# Fitting a nanobody to a Muribaculum protein, mutation by mutation

The target is a glycoside hydrolase family 20 zincin-like fold domain-containing protein from Muribaculum intestinale, possibly just one domain of it. The site is a mostly helical surface that mixes hydrophobic and charged side chains. Every structure and binding effect described here is computed, and none is measured.

Target sequence: MQGQITLVRDGKPQSRIVVNSDSPVDRRAADLLQDFVGRISDAKLPVVESKKLKKGDVVIGQGSTEGLTEDGFRLADGDGILYISSGGDKGTFNGVVQLLEDYLGVQYYAADAEDESLQFIVYNHF

Starting nanobody: EVQLVESGGGLVQAGGSLRLSCVASGITVSDSLLAWYRQPPGNERDWVATILRRGIIYADSVKGRFTVSRDNAKNTLYLQMNSLEPEDTATYYCWDEMNNIWGQGTLVTVSS

Predicted structure:
Amino acid sequence: MQGQITLVRDGKPQSRIVVNSDSPVDRRAADLLQDFVGRISDAKLPVVESKKLKKGDVVIGQGSTEGLTEDGFRLADGDGILYISSGGDKGTFNGVVQLLEDYLGVQYYAADAEDESLQFIVYNHF
Amino acid sequence: EVQLVESGGGLVQAGGSLRLSCVASGITVSDSLLAWYRQPPGNERDWVATILRRGIIYADSVKGRFTVSRDNAKNTLYLQMNSLEPEDTATYYCWDEMNNIWGQGTLVTVSS
């Protein structure tokens, strides 16, 4: 399933980074995403714990892991919420790295874009 | 043990160019998430660029002037700095984001 997730619009955060686990890797992945979005925009996405998810949330460490290898990860959109899940210990960090590389791909094609939004094209990855 | 060693810093006049090197050991630069940062005197470290598997993302302040590249045979990351300005004066660091390992830094001074 392909989707678009807007992280920042007009310098304002449009998403939260949700981490409900105690995983150091999930926390590190959240920090990477927050820091990188801050580096390329003027926006700081909040990192929160929340059982009540909203459209626009990026949820790290939750979502389907069916079919994933230990090194595998999944980037999946569910009702406007981006889930980054892992089959093993490092997958969520690698999932965030892939999200950033997808941003680079969007930036390449969006050279003529009229919006200053950060948008990602999300695919299932293995 | 992972080590990153920066070199190539020095004194350069405004408008000049300089190439920095970051030699890695204990990791492979082609398999790593590496970045260049800089710390101006009396200030915090600022992000310069991140090299990914398929591309490089630059801070807006250096886009078009700085270029990152790799030499996998030498396990070395480079930062080519052109059109240097006094505001580029800083100690430049390379960083292994995965392992949270920093180099010792190399000082670049740009005189006006």

Residues are numbered sequentially along each chain, without an antibody numbering scheme. The starting nanobody has no reliable modelled position on the target, so its contacts are unknown. Each variant is built on the best design so far and compared with it.

## 1. What do L52E and E97I do together?

The binder's Leu52, in CDR2, gains a negative charge, while its Glu97, in CDR3, loses one.

Result: The pair is predicted to weaken binding. The placement stays uncertain, and neither mutation can be singled out.

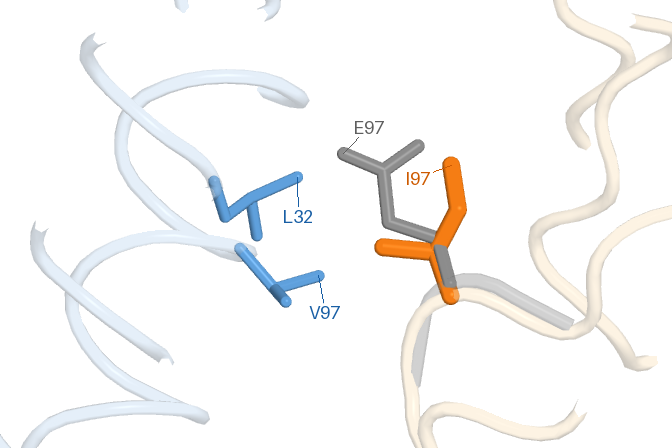
E97I near target Leu32 and Val97, with the old binder overlaid on the new pose; close-ups show old side chains gray, new ones orange and target residues blue. Throughout, dashed lines are the polar contacts of just the one model drawn; the text goes by what most predictions agree on, which may be fewer bonds.

## 2. What does a side chain at position 55 do?

G55L replaces a flexible CDR2 glycine with leucine.

Result: The mutation is predicted to be tolerated, with no clear gain. Leu55 lies against target Phe36, Gly105, Tyr108 and Tyr109, and its backbone hydrogen-bonds to Tyr109. New contacts alone evidently need not improve a design, and Gly55 stays.

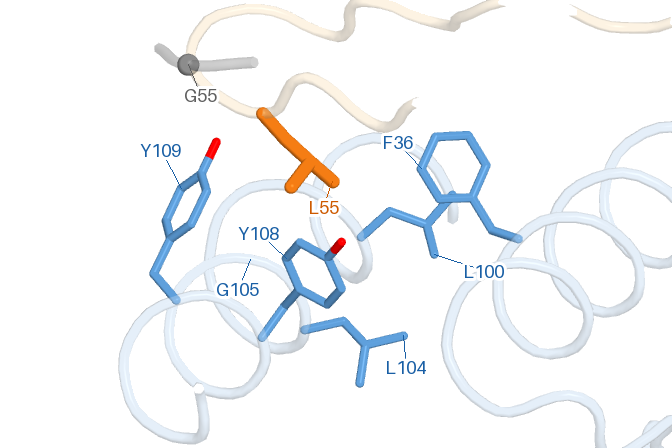
G55L with target Phe36, Leu104, Tyr108 and Tyr109.

## 3. How does a ring fare at position 50?

T50Y swaps a small CDR2 threonine for a bulky tyrosine.

Result: The modelled interaction gets weaker. There are no dependable contacts to explain why.

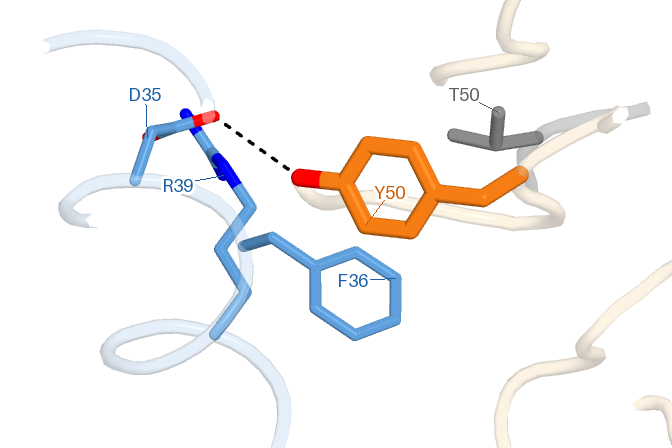
T50Y with target Asp35, Phe36 and Arg39.

## 4. What about L52P with E97H?

Proline restricts the CDR2 backbone, and histidine replaces the acid in CDR3.

Result: This combination is predicted to be damaging. The binder remains unplaced, and either mutation could be responsible.

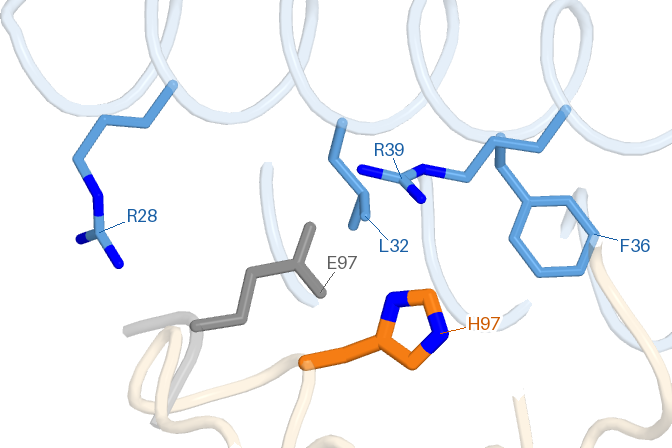
E97H with target Arg28, Leu32, Phe36 and Arg39.

## 5. How does a more polar CDR2 fare?

T50S removes a methyl group, and I57D trades a hydrophobic side chain for an acid.

Result: Together they are predicted to destabilize the complex. Without a trustworthy pose, the cause is unclear.

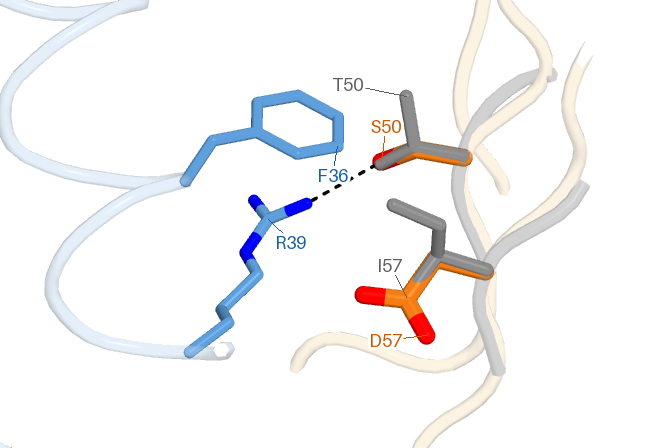
I57D and T50S near target Phe36 and Arg39, with the old binder overlaid on the new pose.

## 6. Does branching matter at position 52?

L52I keeps the size and hydrophobicity of the CDR2 leucine but moves its branch toward the backbone.

Result: Predicted binding is essentially unchanged. The pose is still unresolved, and Leu52 stays.

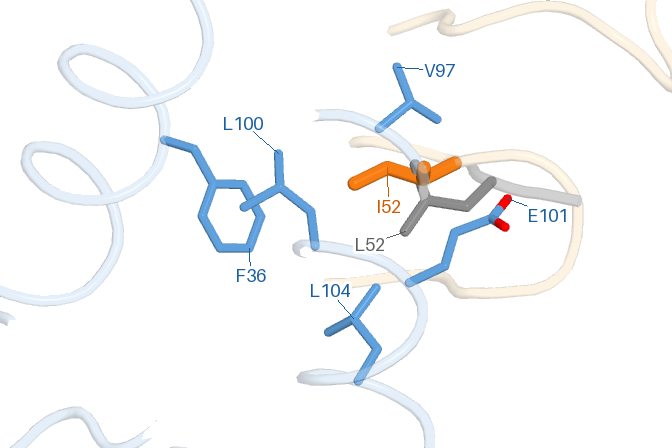
L52I with target Leu100, Glu101 and Leu104.

## 7. What does a positive charge do there?

L52R replaces the same leucine with a long, basic arginine.

Result: Arginine is predicted to weaken binding. No reliable pose emerges to show why, so the starting nanobody remains the best design so far.

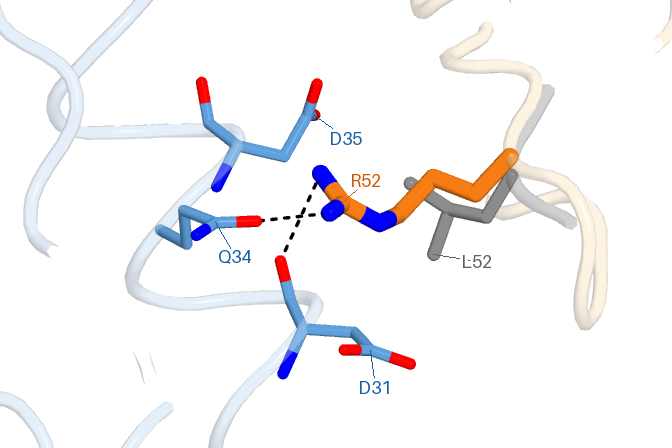
L52R near target Asp31, Gln34 and Asp35, with the old binder overlaid on the new pose.

## 8. What happens with R53W and M98Y?

Aromatic side chains replace the binder's Arg53 in CDR2 and Met98 in CDR3, neither of which has known contacts.

Result: The pair is predicted to strengthen binding greatly, and both mutations are carried forward. The binder now has a defined position. Trp53 rests against target Phe73, Asn94, Val97 and Gln98, with a backbone hydrogen bond to Glu101. Tyr98 meets target Lys90 and Phe93, and its backbone hydrogen-bonds to Arg28. The broad rings plausibly anchor both loops, though their separate contributions are unknown.

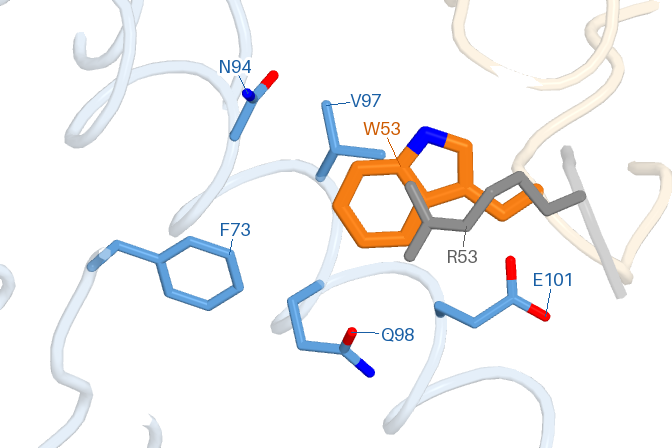
R53W with target Phe73, Asn94, Val97, Gln98 and Glu101.

## 9. How does an amide fare at position 52?

L52N makes this position polar. The binder's Leu52 now sits against target Leu100, Glu101 and Leu104.

Result: The modelled interaction gets much weaker, and the defined pose disappears. Asparagine is close to leucine in size, so lost hydrophobic contact is the likely cost.

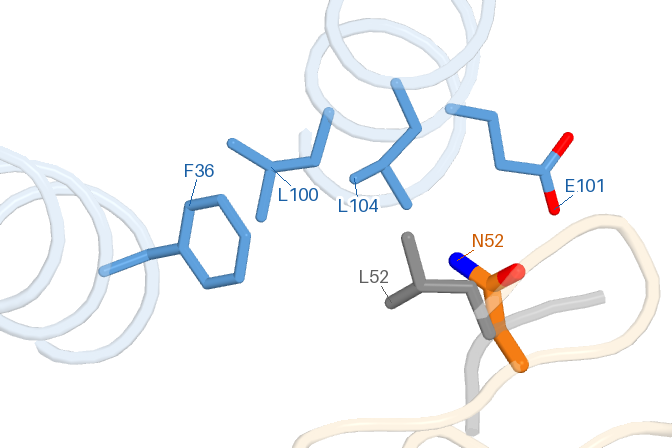
L52N with target Leu100, Glu101 and Leu104.

## 10. What does glutamine do at position 98?

Y98Q replaces the CDR3 tyrosine that touches target Lys90 and Phe93 and hydrogen-bonds through its backbone to Arg28.

Result: The mutation is predicted to be highly damaging. Gln98 keeps only the Phe93 contact. A slim amide probably cannot cover the surface that the ring does.

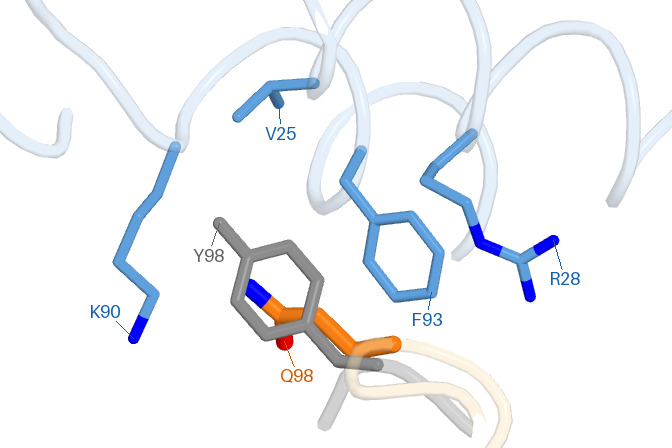
Y98Q with target Val25, Arg28, Lys90 and Phe93.

## 11. How does isoleucine compare at position 53?

W53I puts a smaller hydrophobic residue where the binder's tryptophan spans target Phe73, Asn94, Val97 and Gln98.

Result: Isoleucine is predicted to destabilize the complex severely, and the binder's position becomes uncertain. Hydrophobicity alone seems insufficient here, with the ring's size and flatness probably mattering too.

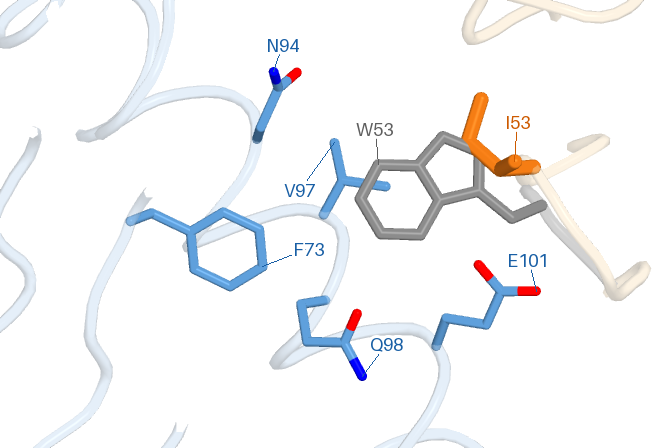
W53I with target Phe73, Asn94, Val97, Gln98 and Glu101.

## 12. What about asparagine at position 98?

Y98N puts a short amide in place of the tyrosine that engages target Arg28, Lys90 and Phe93.

Result: Predicted binding weakens sharply, and no credible pose remains. As with glutamine, the missing ring is the likely reason.

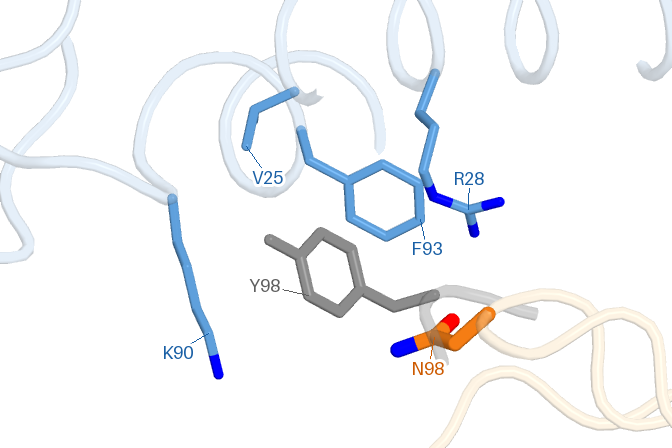
Y98N with target Val25, Arg28, Lys90 and Phe93.

## 13. How does a ring fare at position 52?

L52Y enlarges the binder residue that lies against target Leu100, Glu101 and Leu104.

Result: The change is predicted to be very damaging, and the binder loses its defined placement. Together with asparagine, this suggests that the spot prefers a compact, nonpolar side chain.

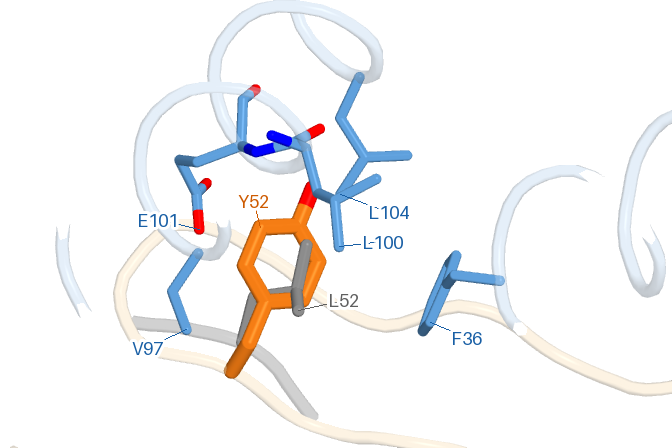
L52Y near target Leu100, Glu101 and Leu104, with the variant overlaid on the earlier pose.

## 14. What does proline do at position 56?

I56P replaces a CDR2 isoleucine that only grazes target Leu104.

Result: The modelled interaction gets far weaker, and the pose is no longer reliable. So slight a contact hardly explains this. Proline may instead distort the loop that carries Leu52 and Trp53.

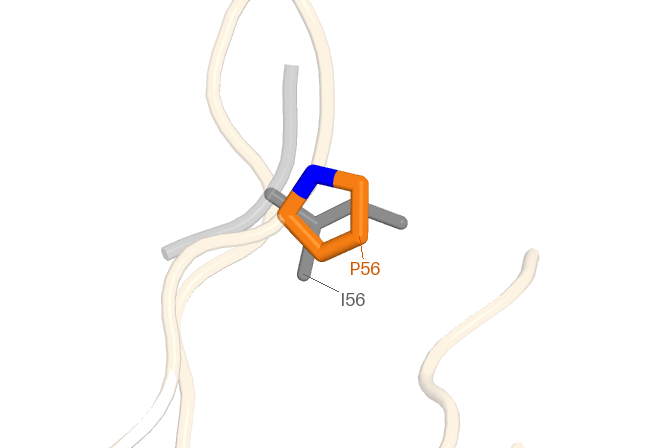
I56P, with the variant overlaid on the earlier pose and no target residue near enough to draw.

## 15. Does branching matter at position 33?

L33I reshapes a CDR1 side chain that touches target Leu32 and Phe93.

Result: This is predicted to be strongly advantageous, and it is carried forward. Ile33 keeps Phe93 and exchanges Leu32 for target Val97. Elsewhere, binder Trp53 gains contact with target Glu101, binder Ile57 with target Ile40, and binder Glu97 with target Leu32, while binder Thr50 leaves target Phe36. The new shape seems to let the whole interface settle more snugly.

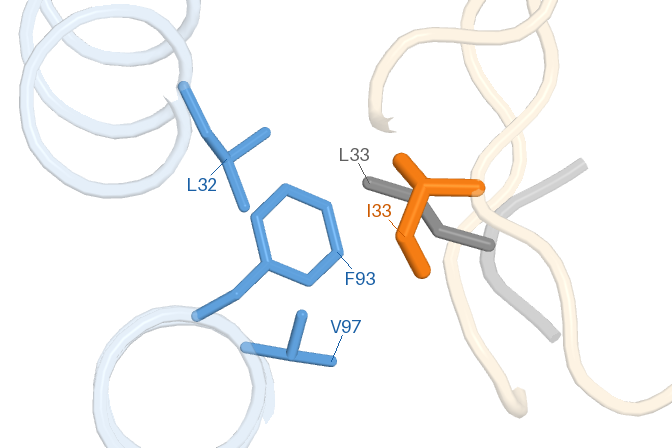
L33I with target Leu32, Phe93 and Val97.

## 16. What does L52E do on its own?

An acid replaces the binder's Leu52, which now contacts target Leu100 and Glu101.

Result: It is predicted to weaken binding greatly, leaving no dependable pose. Glutamate gives up leucine's hydrophobic fit and may also be repelled by Glu101.

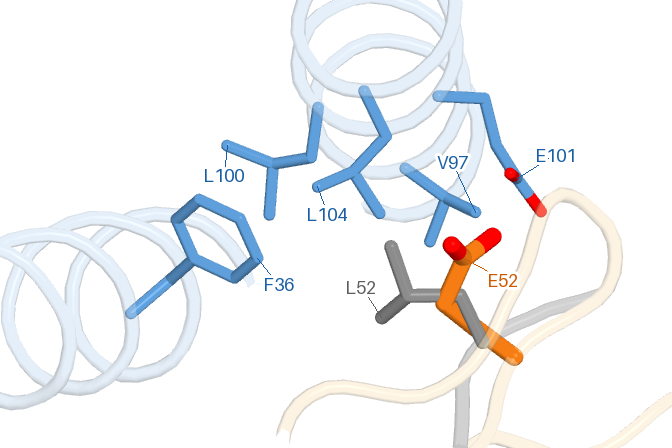
L52E near target Leu100, Glu101 and Leu104, with the variant overlaid on the earlier pose.

## 17. How does threonine fare at position 98?

Y98T shortens the binder side chain that now reaches target Val25, Arg28, Lys90 and Phe93.

Result: Threonine is predicted to destabilize the complex markedly. Thr98 makes only a backbone hydrogen bond to Arg28, and neighbouring binder Glu97 loses target Phe93. That bond apparently cannot make up for the ring's packing.

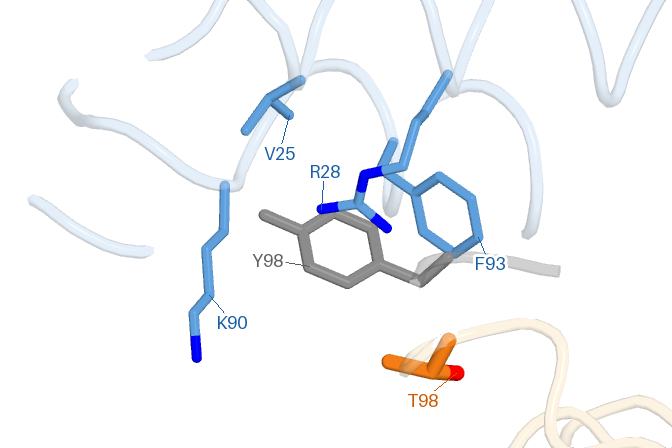
Y98T with target Val25, Arg28, Lys90 and Phe93.

## 18. What does phenylalanine do at position 97?

E97F replaces a CDR3 glutamate that touches target Leu32 and Phe93 and lies near the like-charged Asp35.

Result: The modelled interaction gets stronger, and the mutation is kept. Phe97 nestles among target Arg28, Asp31, Leu32, Asp35 and Phe93, with a backbone hydrogen bond to Arg28. It probably both relieves charge repulsion and covers the hydrophobic patch better.

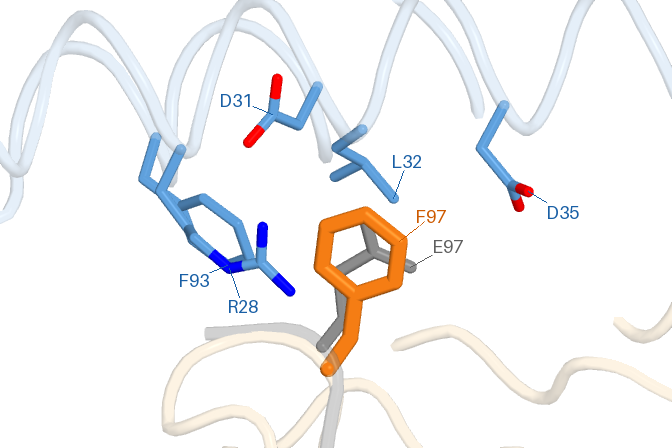
E97F with target Arg28, Asp31, Leu32, Asp35 and Phe93.

## What this target wants

The best design overall carries L33I, R53W, E97F and M98Y. Its interface is confidently modelled, and it is predicted to bind far better than the start.

Final nanobody: EVQLVESGGGLVQAGGSLRLSCVASGITVSDSILAWYRQPPGNERDWVATILWRGIIYADSVKGRFTVSRDNAKNTLYLQMNSLEPEDTATYYCWDFYNNIWGQGTLVTVSS

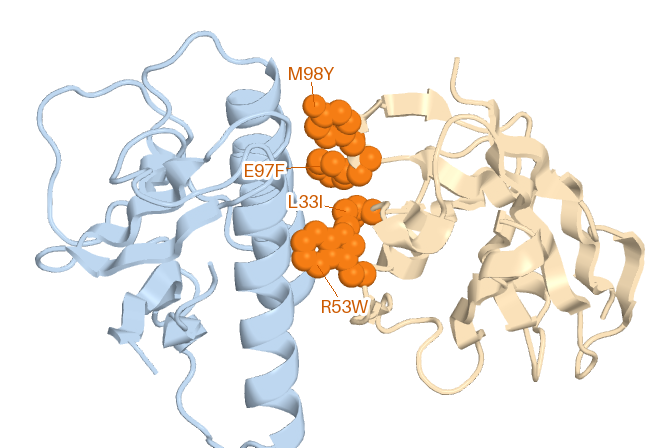
The final complex, with the target pale blue, the binder pale orange and the mutated side chains as orange spheres.

The predictions favor aromatic side chains at three binder positions: Trp53 over target Asn94, Val97 and Gln98, Phe97 beside target Leu32 and Phe93, and Tyr98 against target Arg28, Lys90 and Phe93. They favor compact hydrophobic residues nearby, with Ile33 on target Phe93 and Val97, and Leu52 on target Leu100.

In the model, the backbone of binder residues 53 to 55 hydrogen-bonds to target Glu101, and that of 97 and 98 to target Arg28. Binder Ile57 contacts target Phe36, Arg39, Ile40 and Leu104, while framework Tyr37 and Trp47 engage target Arg39.

The predictions argue against polar, charged or bulky residues at binder position 52, smaller replacements for the rings at 53 and 98, proline at 56, and an acid at 97 beside target Asp35.